# Nanobody variants against the toxin RelE

The target is the addiction module toxin RelE from Pseudomonadota.

Target sequence: MMLPVVYRRRAQQDLVVAFDWFEEQRAQLGDEFLEAVQSTFRTIELYPEMFAVVHDEVRRAIVPRFPFAVFYLVEPRRTVVLRVLHTARNPALWPAARRRVR

Starting nanobody (VHH), numbered sequentially along the chain: EVQLVESGGGVVQPGRSLRLSCAASGFTLSPYTMHWVRQAPGKGLEWIGNIDFQGNTKYNPSLKSLVTISRDDSTNTLYLQMNSLRAEDTAIYYCAREDVDIESEGVFDYWGKGTLVTVSS

Structure prediction before any mutation:
């Protein structure tokens, strides 16, 4: 069953920061990164429980070809992306299953 | 310097269509969610809709059948297509960048100066 992906402002901030960094390394590398993230979001929509829970019901999906992971929650009618973080980051920095009021 | 510049406004007859453009400079559009808002004379701001980095759109329900938002990341340009224009669509139209700073109280961090659309016979 397909669950639409939504993402929080912090996850969007993560995307912008990573995009800018990749563009500083090589033109269009940021766009390649966003394409890989988009592909990961589509997989999460189709198979919300495919990726393992790593902490507090938070699941971690590896972004193909980039050292990044998407951290997300599965809710009854949607999936919620919390963060998009470099995989070499300290696991203590990974997000908790805490919700923010809109 | 981040700038958003809207264009394509003007005087148009009721029932016609119009496409507005928003040229972004000083930043790359690709990772951002971008919005269109409008302000009719003497009224508050009205949200039209947005488009995210994947191309997914959301619209104000009252306008959904009348508008289409698109983006062309290769030209760093956002578009608003408006159809079947009515006198009540007379407004200044703005594009705005969604603020990604989680500590900010604002929804948008940068706006254009707007482009005026006047729907008049």
């Amino acid at each position: 069953m397909m669950l639409p992906v939504v993402y929080r402002r912090r996850a969007q901030q993560d995307l912008v920061v990573a995009f800018d960094w990749f563009e500083e390394q090589r033109a269009q590398l940021g766009d390649e990164f966003l394409e890989a993230v988009q592909s990961t979001f589509r997989t999460i929509e189709l198979y919300p429980e495919m990726f393992a829970v790593v902490h507090d019901e938070v699941r971690r999906a590896i972004v193909p070809r980039f050292p990044f992971a998407v951290f997300y929650l599965v809710e009854p009618r949607r999936t919620v992306v919390l963060r998009v973080l470099h995989t070499a980051r300290n696991p203590a920095l990974w997000p908790a299953a805490r919700r923010r009021v809109r | 310097e981040v700038q958003l510049v809207e264009s394509g406004g003007g005087v148009v007859q009721p029932g016609r269509s119009l496409r507005l453009s928003c040229a972004a400079s000083g930043f790359t559009l690709s990772p951002y969610t971008m919005h269109w808002v409008r302000q009719a004379p003497g009224k508050g701001l009205e949200w039209i809709g947005n488009i995210d980095f994947q191309g997914n759109t959301k619209y104000n329900p009252s306008l959904k059948s009348l508008v289409t938002i698109s983006r062309d990341d290769s030209t760093n340009t956002l578009y608003l297509q408006m159809n079947s224009l009515r006198a009540e669509d007379t407004a200044i139209y703005y594009c705005a960048r969604e603020d990604v700073d989680i500590e900010s109280e604002g929804v948008f961090d940068y706006w254009g100066k707007g482009t005026l659309v006047t729907v008049s016979s």

All structures and outcomes here come from computational predictions of the interface, not from measurements.

## CDR1 and CDR3 along the target's Arg9 to Phe19 stretch

Trial 1, Pro31Ser, is predicted to impair binding severely. In the starting design, Pro31 of CDR1 rests against the target's Val16, Phe19 and Leu34. With serine, the model cannot place the nanobody reliably. A small polar side chain probably covers this hydrophobic patch poorly, and the loop also loses proline's rigidity. The start remains the parent sequence, the best design so far.

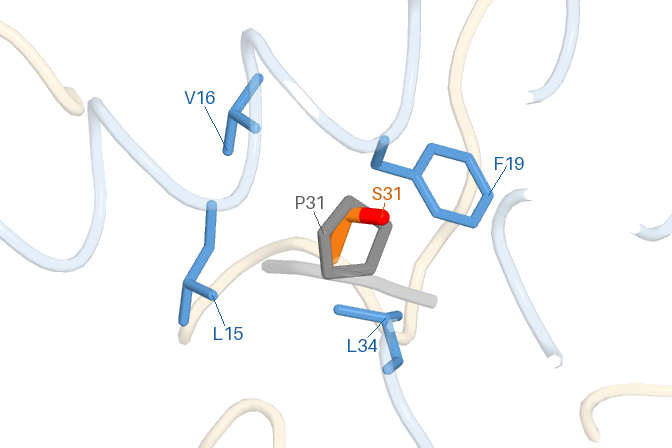
Pro31Ser laid onto the parent's pose, with the old side chain gray, the new one orange, and target Leu15, Val16, Phe19 and Leu34 blue. These views use one predicted model apiece and draw its polar contacts as dashes; the discussion ignores those that don't recur across predictions.

In trial 2, Val100Asn makes predicted binding much weaker. The parent's Val100, in CDR3, lies against the target's Gln12, Gln13 and Val16, whereas the variant has no dependable bound structure. Asparagine is similar in size but polar, which suggests that this helical surface prefers a nonpolar partner despite its glutamines.

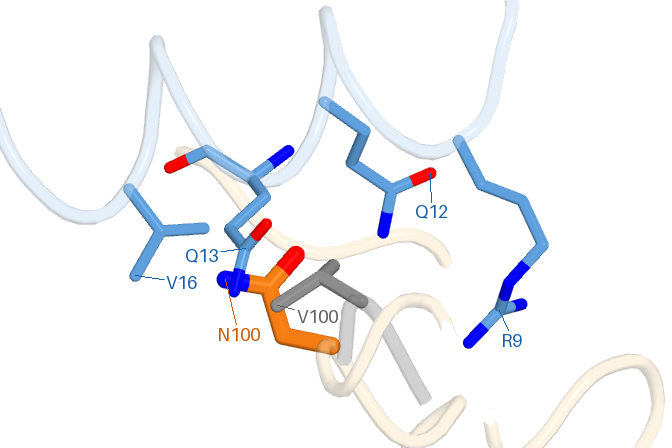
Val100Asn beside target Arg9, Gln12, Gln13 and Val16.

Trial 3, Ser104Trp, is computed to be strongly unfavorable. Ser104 of CDR3 has a backbone hydrogen bond with the target's Arg9. Tryptophan could in principle keep such a bond, but the variant's placement is uncertain. Its bulky ring may disturb the loop shape that holds the arginine.

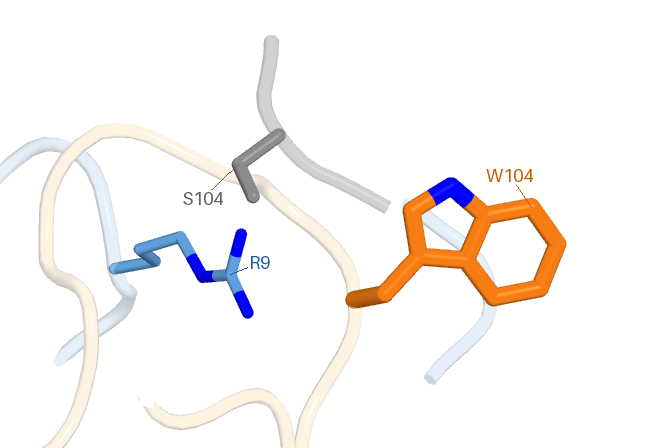
Ser104Trp laid onto the parent's pose, with target Arg9.

With Ile102Val in trial 4, the nanobody is less likely to bind, by the model. Ile102 of CDR3 leans on the target's Arg9 and Arg10. Valine is one carbon smaller and might cover less of those long side chains, but the predicted complex is too uncertain to show this. The parent sequence is unchanged.

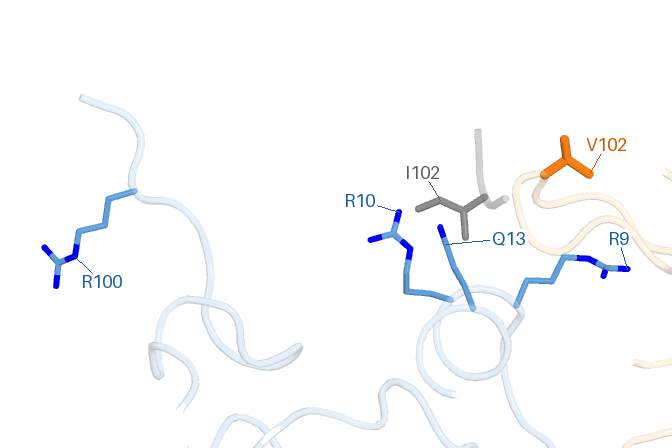
Ile102Val with target Arg9, Arg10, Gln13 and Arg100.

## The hydrophobic patch and its borders

Trial 5, Phe53Trp+Ile102Thr, leaves predicted binding about the same. In CDR2, tryptophan meets the same target residues as phenylalanine: Tyr7 on a strand, and Leu15, Leu34, Val37, Gln38 and Phe41 on helices. The binder's Thr102 trades packing against target Arg9 and Arg10 for a backbone hydrogen bond with Arg9.

Elsewhere in the binder, Glu98 gains a salt bridge to target Arg9, Val100 gains a backbone hydrogen bond with target Gln13, and Asp101 loses its bond with Arg9. These gains and losses may cancel, and the pair is not carried forward.

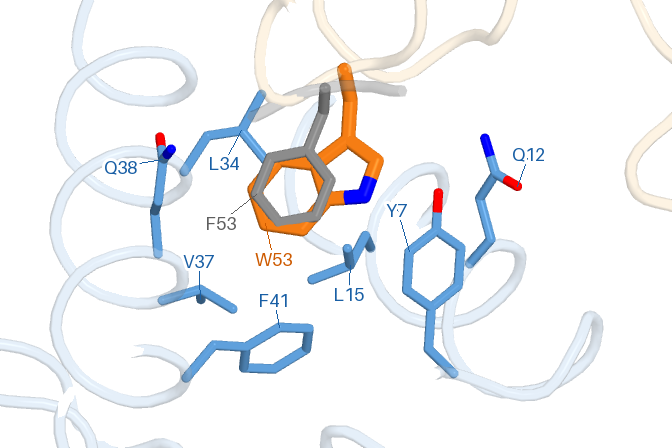
Phe53Trp among target Tyr7, Gln12, Leu15, Leu34, Val37, Gln38 and Phe41.

Trial 6, Ser30Asn, is predicted to impair binding. Ser30 of CDR1 touches the target's Phe19 and hydrogen-bonds to its Asp31. Asparagine can also donate a hydrogen bond, but perhaps not with suitable reach or direction. The model offers no reliable arrangement in which to check this, and serine stays.

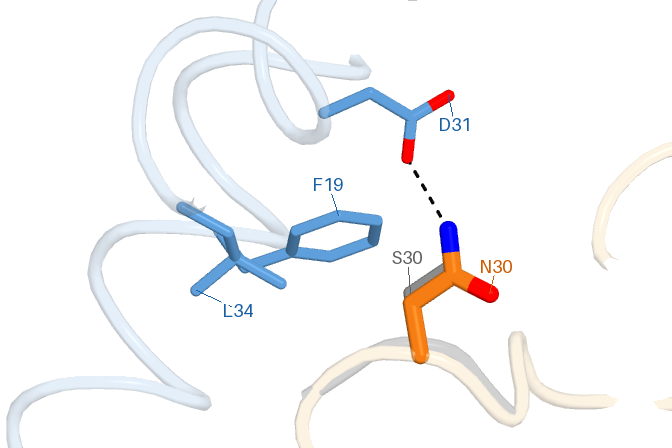
Ser30Asn near target Phe19, Asp31 and Leu34.

In trial 7, Ser30Phe+Tyr32Pro is computed to be highly unfavorable, and the binding geometry becomes uncertain. The binder's Phe30 has no side-chain donor for the target's Asp31. Its Pro32 removes the ring that lay against target Val16 and may bend CDR1. Either edit, or both, could be responsible.

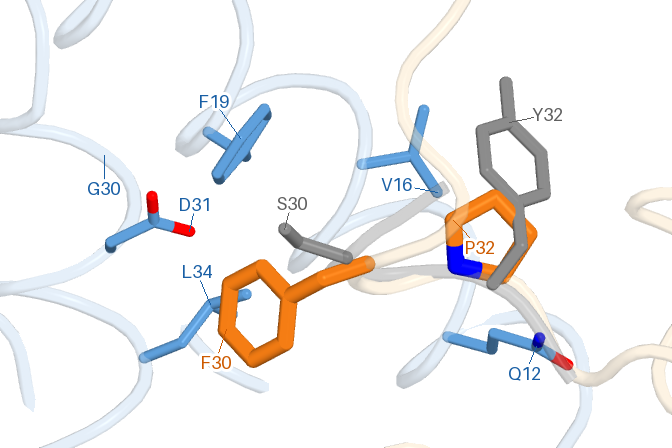
Ser30Phe+Tyr32Pro laid onto the parent's pose, with target Gln12, Val16, Phe19, Gly30, Asp31 and Leu34.

Val100Leu, in trial 8, gives much weaker predicted binding. Valine's fit against the target's Gln12, Gln13 and Val16 gives way to a complex the model cannot settle. Since leucine is also hydrophobic, nonpolar character alone seems insufficient. Together with the asparagine result, this suggests that valine's compact, beta-branched shape matters.

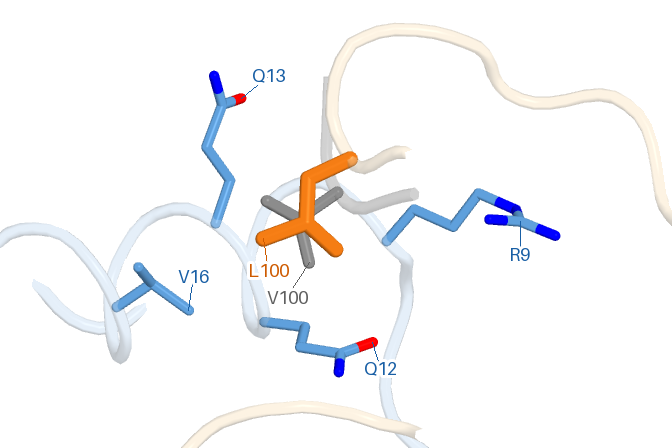
Val100Leu beside target Arg9, Gln12, Gln13 and Val16.

Trial 9, Pro31Ile+Val100Lys, makes the nanobody far less likely to bind, by the model. Both original residues touch the target's Val16, from CDR1 and CDR3 respectively, and the variant yields no trustworthy contacts. Isoleucine removes proline's backbone constraint, while lysine puts a long, charged chain in valine's place. Their effects cannot be separated here.

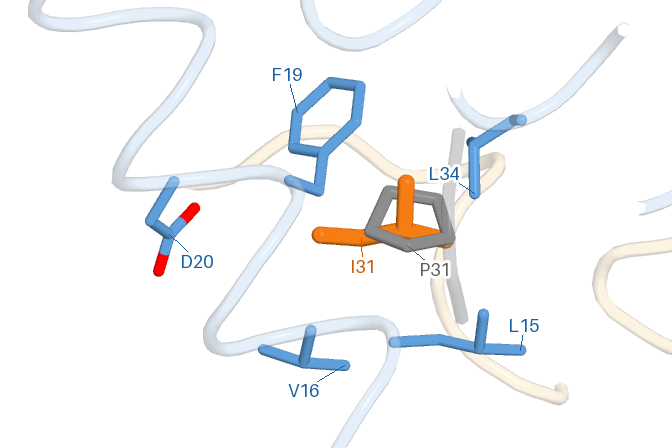
Pro31Ile laid onto the parent's pose, with target Leu15, Val16, Phe19, Asp20 and Leu34.

In trial 10, Ser30His+Phe53Thr is predicted to impair binding greatly, with no well-defined complex. Threonine is probably too small to replace the binder's Phe53 among target Tyr7, Leu15, Leu34 and Phe41. Histidine may also fail to reproduce serine's hydrogen bond to target Asp31, so neither edit alone takes the blame. The parent sequence is still the start.

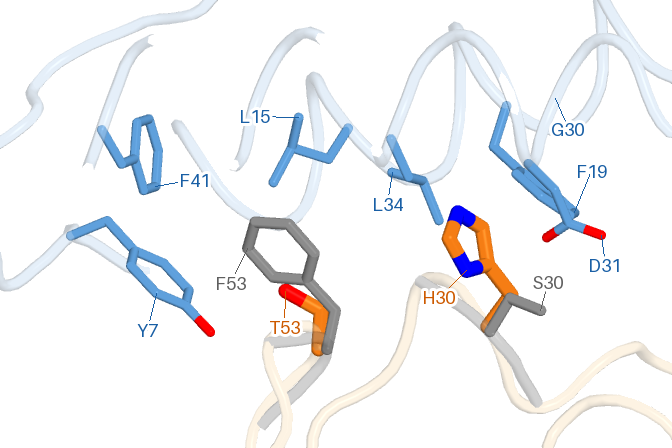
Ser30His+Phe53Thr laid onto the parent's pose, with target Tyr7, Leu15, Phe19, Gly30, Asp31, Leu34 and Phe41.

Trial 11, Ser30Arg, is predicted to improve binding greatly. Arginine keeps serine's contact with the target's Phe19, forms a salt bridge with Asp31 in place of the hydrogen bond, and lies along Asp31 and Leu34. Its long stem and positive tip appear to suit an acid at the edge of a hydrophobic patch, a combination that asparagine lacks.

The gain comes even though the binder's Pro31 loses contact with target Leu34, and its Phe53 with target Val37. Ser30Arg enters the parent sequence.

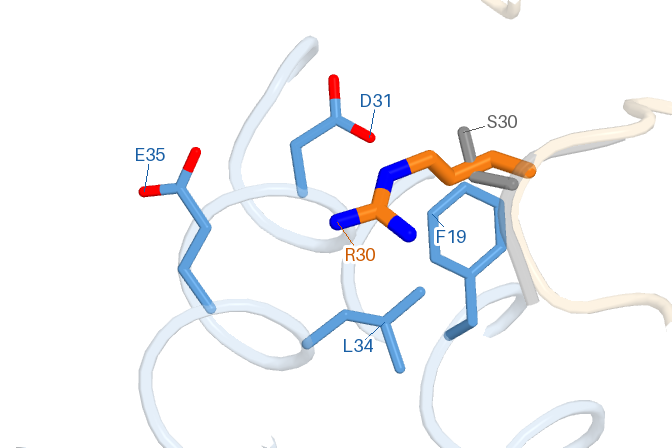
Ser30Arg near target Phe19, Asp31, Leu34 and Glu35.

## Around the target's Arg9, Gln38 and Phe41

Trial 12, Asp99Thr, is computed to be favorable. In the current parent, Asp99 of CDR3 only grazes the target's Arg9, and threonine does the same, so the contacts do not explain the gain. An effect on loop conformation is possible. The edit is carried forward.

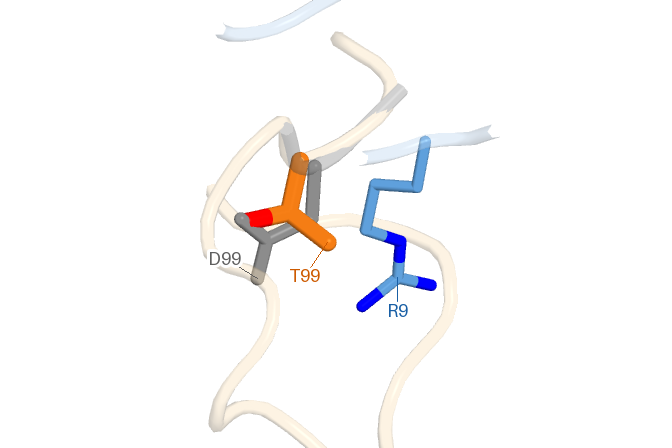
Asp99Thr with target Arg9.

With Phe53Trp+Ile102Val in trial 13, predicted binding is stronger. The binder's Trp53 keeps the contacts with target Leu15, Leu34 and Phe41, adds Val37 and Gln38, and hydrogen-bonds to Tyr7, which phenylalanine only rested against. Its Val102 meets target Arg9 and Arg10 as isoleucine did.

The larger ring, with its NH group, is a plausible source of the gain, but neither edit is tested alone on this parent. Ile102Val was computed to be unfavorable on the start, and tryptophan paired with Thr102 was neutral, so context seems to matter. Both edits join the parent sequence.

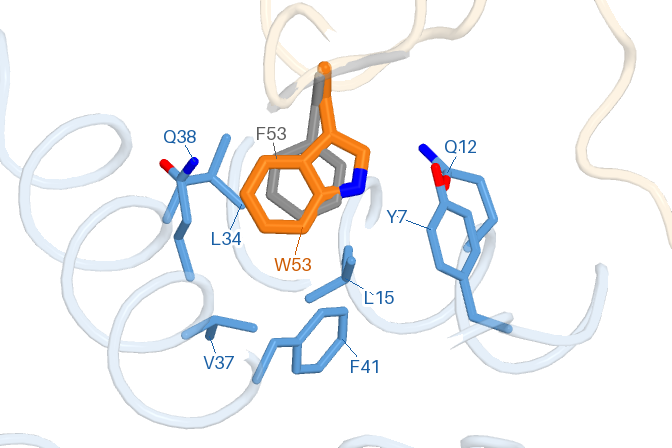
Phe53Trp among target Tyr7, Gln12, Leu15, Leu34, Val37, Gln38 and Phe41.

Trial 14, Gln54Leu+Gly106Glu, is computed to be roughly neutral. In CDR2, leucine keeps glutamine's contact with the target's Gln38 and also reaches Phe41. In CDR3, Glu106 retains glycine's backbone hydrogen bond with target Arg9 without forming a salt bridge, and Val102 picks up target Gln13. The added contacts bring no clear benefit, and neither edit is kept.

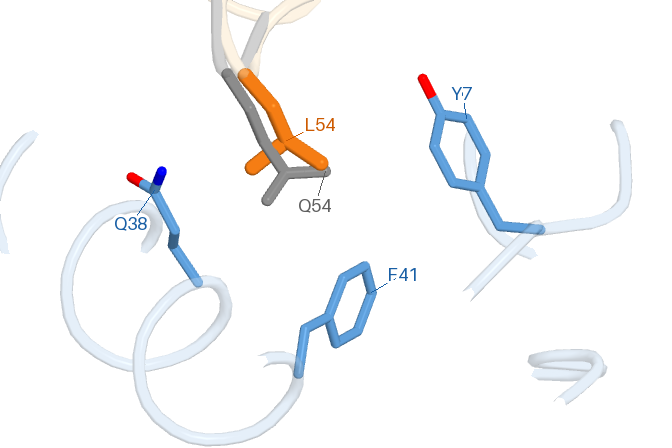
Gln54Leu beside target Tyr7, Gln38 and Phe41.

In trial 15, Tyr32Met+Trp53Tyr makes predicted binding much weaker, and the nanobody's position becomes uncertain. The parent's Tyr32 covers target Val16, while its Trp53 spans the hydrophobic patch and bonds to target Tyr7. Flexible methionine may replace the former poorly, and tyrosine's hydroxyl may fit badly where both phenylalanine and tryptophan are accepted. The trial does not distinguish these explanations, and the parent sequence stands.

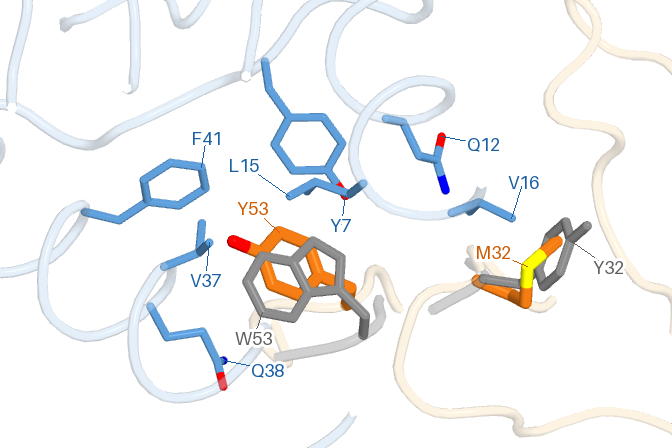
Tyr32Met+Trp53Tyr with target Tyr7, Gln12, Leu15, Val16, Val37, Gln38 and Phe41.

Trial 16, Gln54Leu alone, leaves the nanobody about as likely to bind, by the model. Leucine again adds the target's Phe41 to the existing Gln38 contact. This suggests that trial 14 combined two nearly neutral edits rather than a gain and a loss. Gln54 stays in the binder.

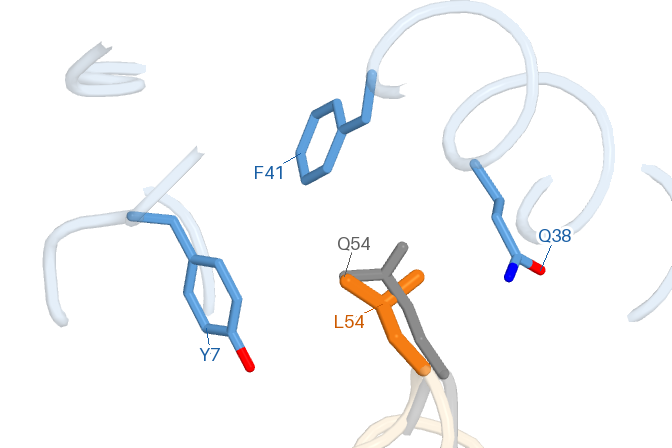
Gln54Leu beside target Tyr7, Gln38 and Phe41.

## The whole interface

The best design of the series is that of trial 13, carrying Ser30Arg+Phe53Trp+Asp99Thr+Ile102Val. Its predicted binding is much stronger than that of the start, and its interface is modelled with confidence.

Final sequence: EVQLVESGGGVVQPGRSLRLSCAASGFTLRPYTMHWVRQAPGKGLEWIGNIDWQGNTKYNPSLKSLVTISRDDSTNTLYLQMNSLRAEDTAIYYCARETVDVESEGVFDYWGKGTLVTVSS

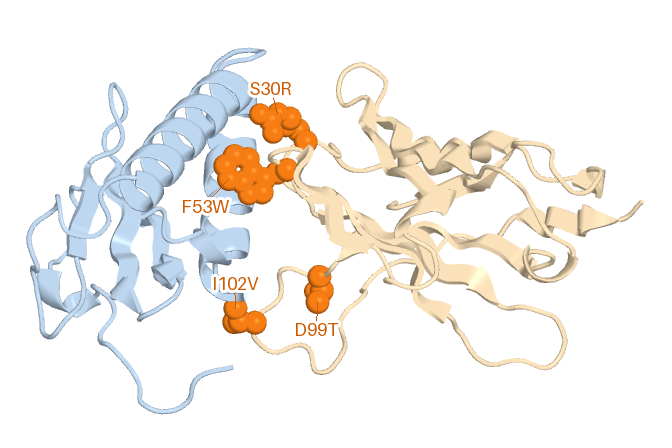
The final complex, with the target pale blue, the binder pale orange and the side chains that differ from the start as orange spheres.

Against RelE, the predictions favor a binder with arginine at position 30, pairing with the target's Asp31 while covering its Phe19 and Leu34. At binder position 53 they favor a large aromatic side chain, tryptophan in the best design, for the patch formed by target Tyr7, Leu15, Leu34, Val37 and Phe41. They also favor keeping the binder's compact Pro31 and Val100 against target Val16, and a CDR3 that holds target Arg9 through backbone hydrogen bonds at positions 101, 104 and 106. Threonine is preferred to aspartate at binder position 99, position 54 accepts glutamine or leucine, and the choice between isoleucine and valine at 102 appears to depend on context.

In the binder, the predictions argue against asparagine at 30, serine at 31, asparagine or leucine at 100, and tryptophan at 104. Replacing Tyr32, or placing threonine or tyrosine at 53, also looks risky, although that evidence comes only from paired edits.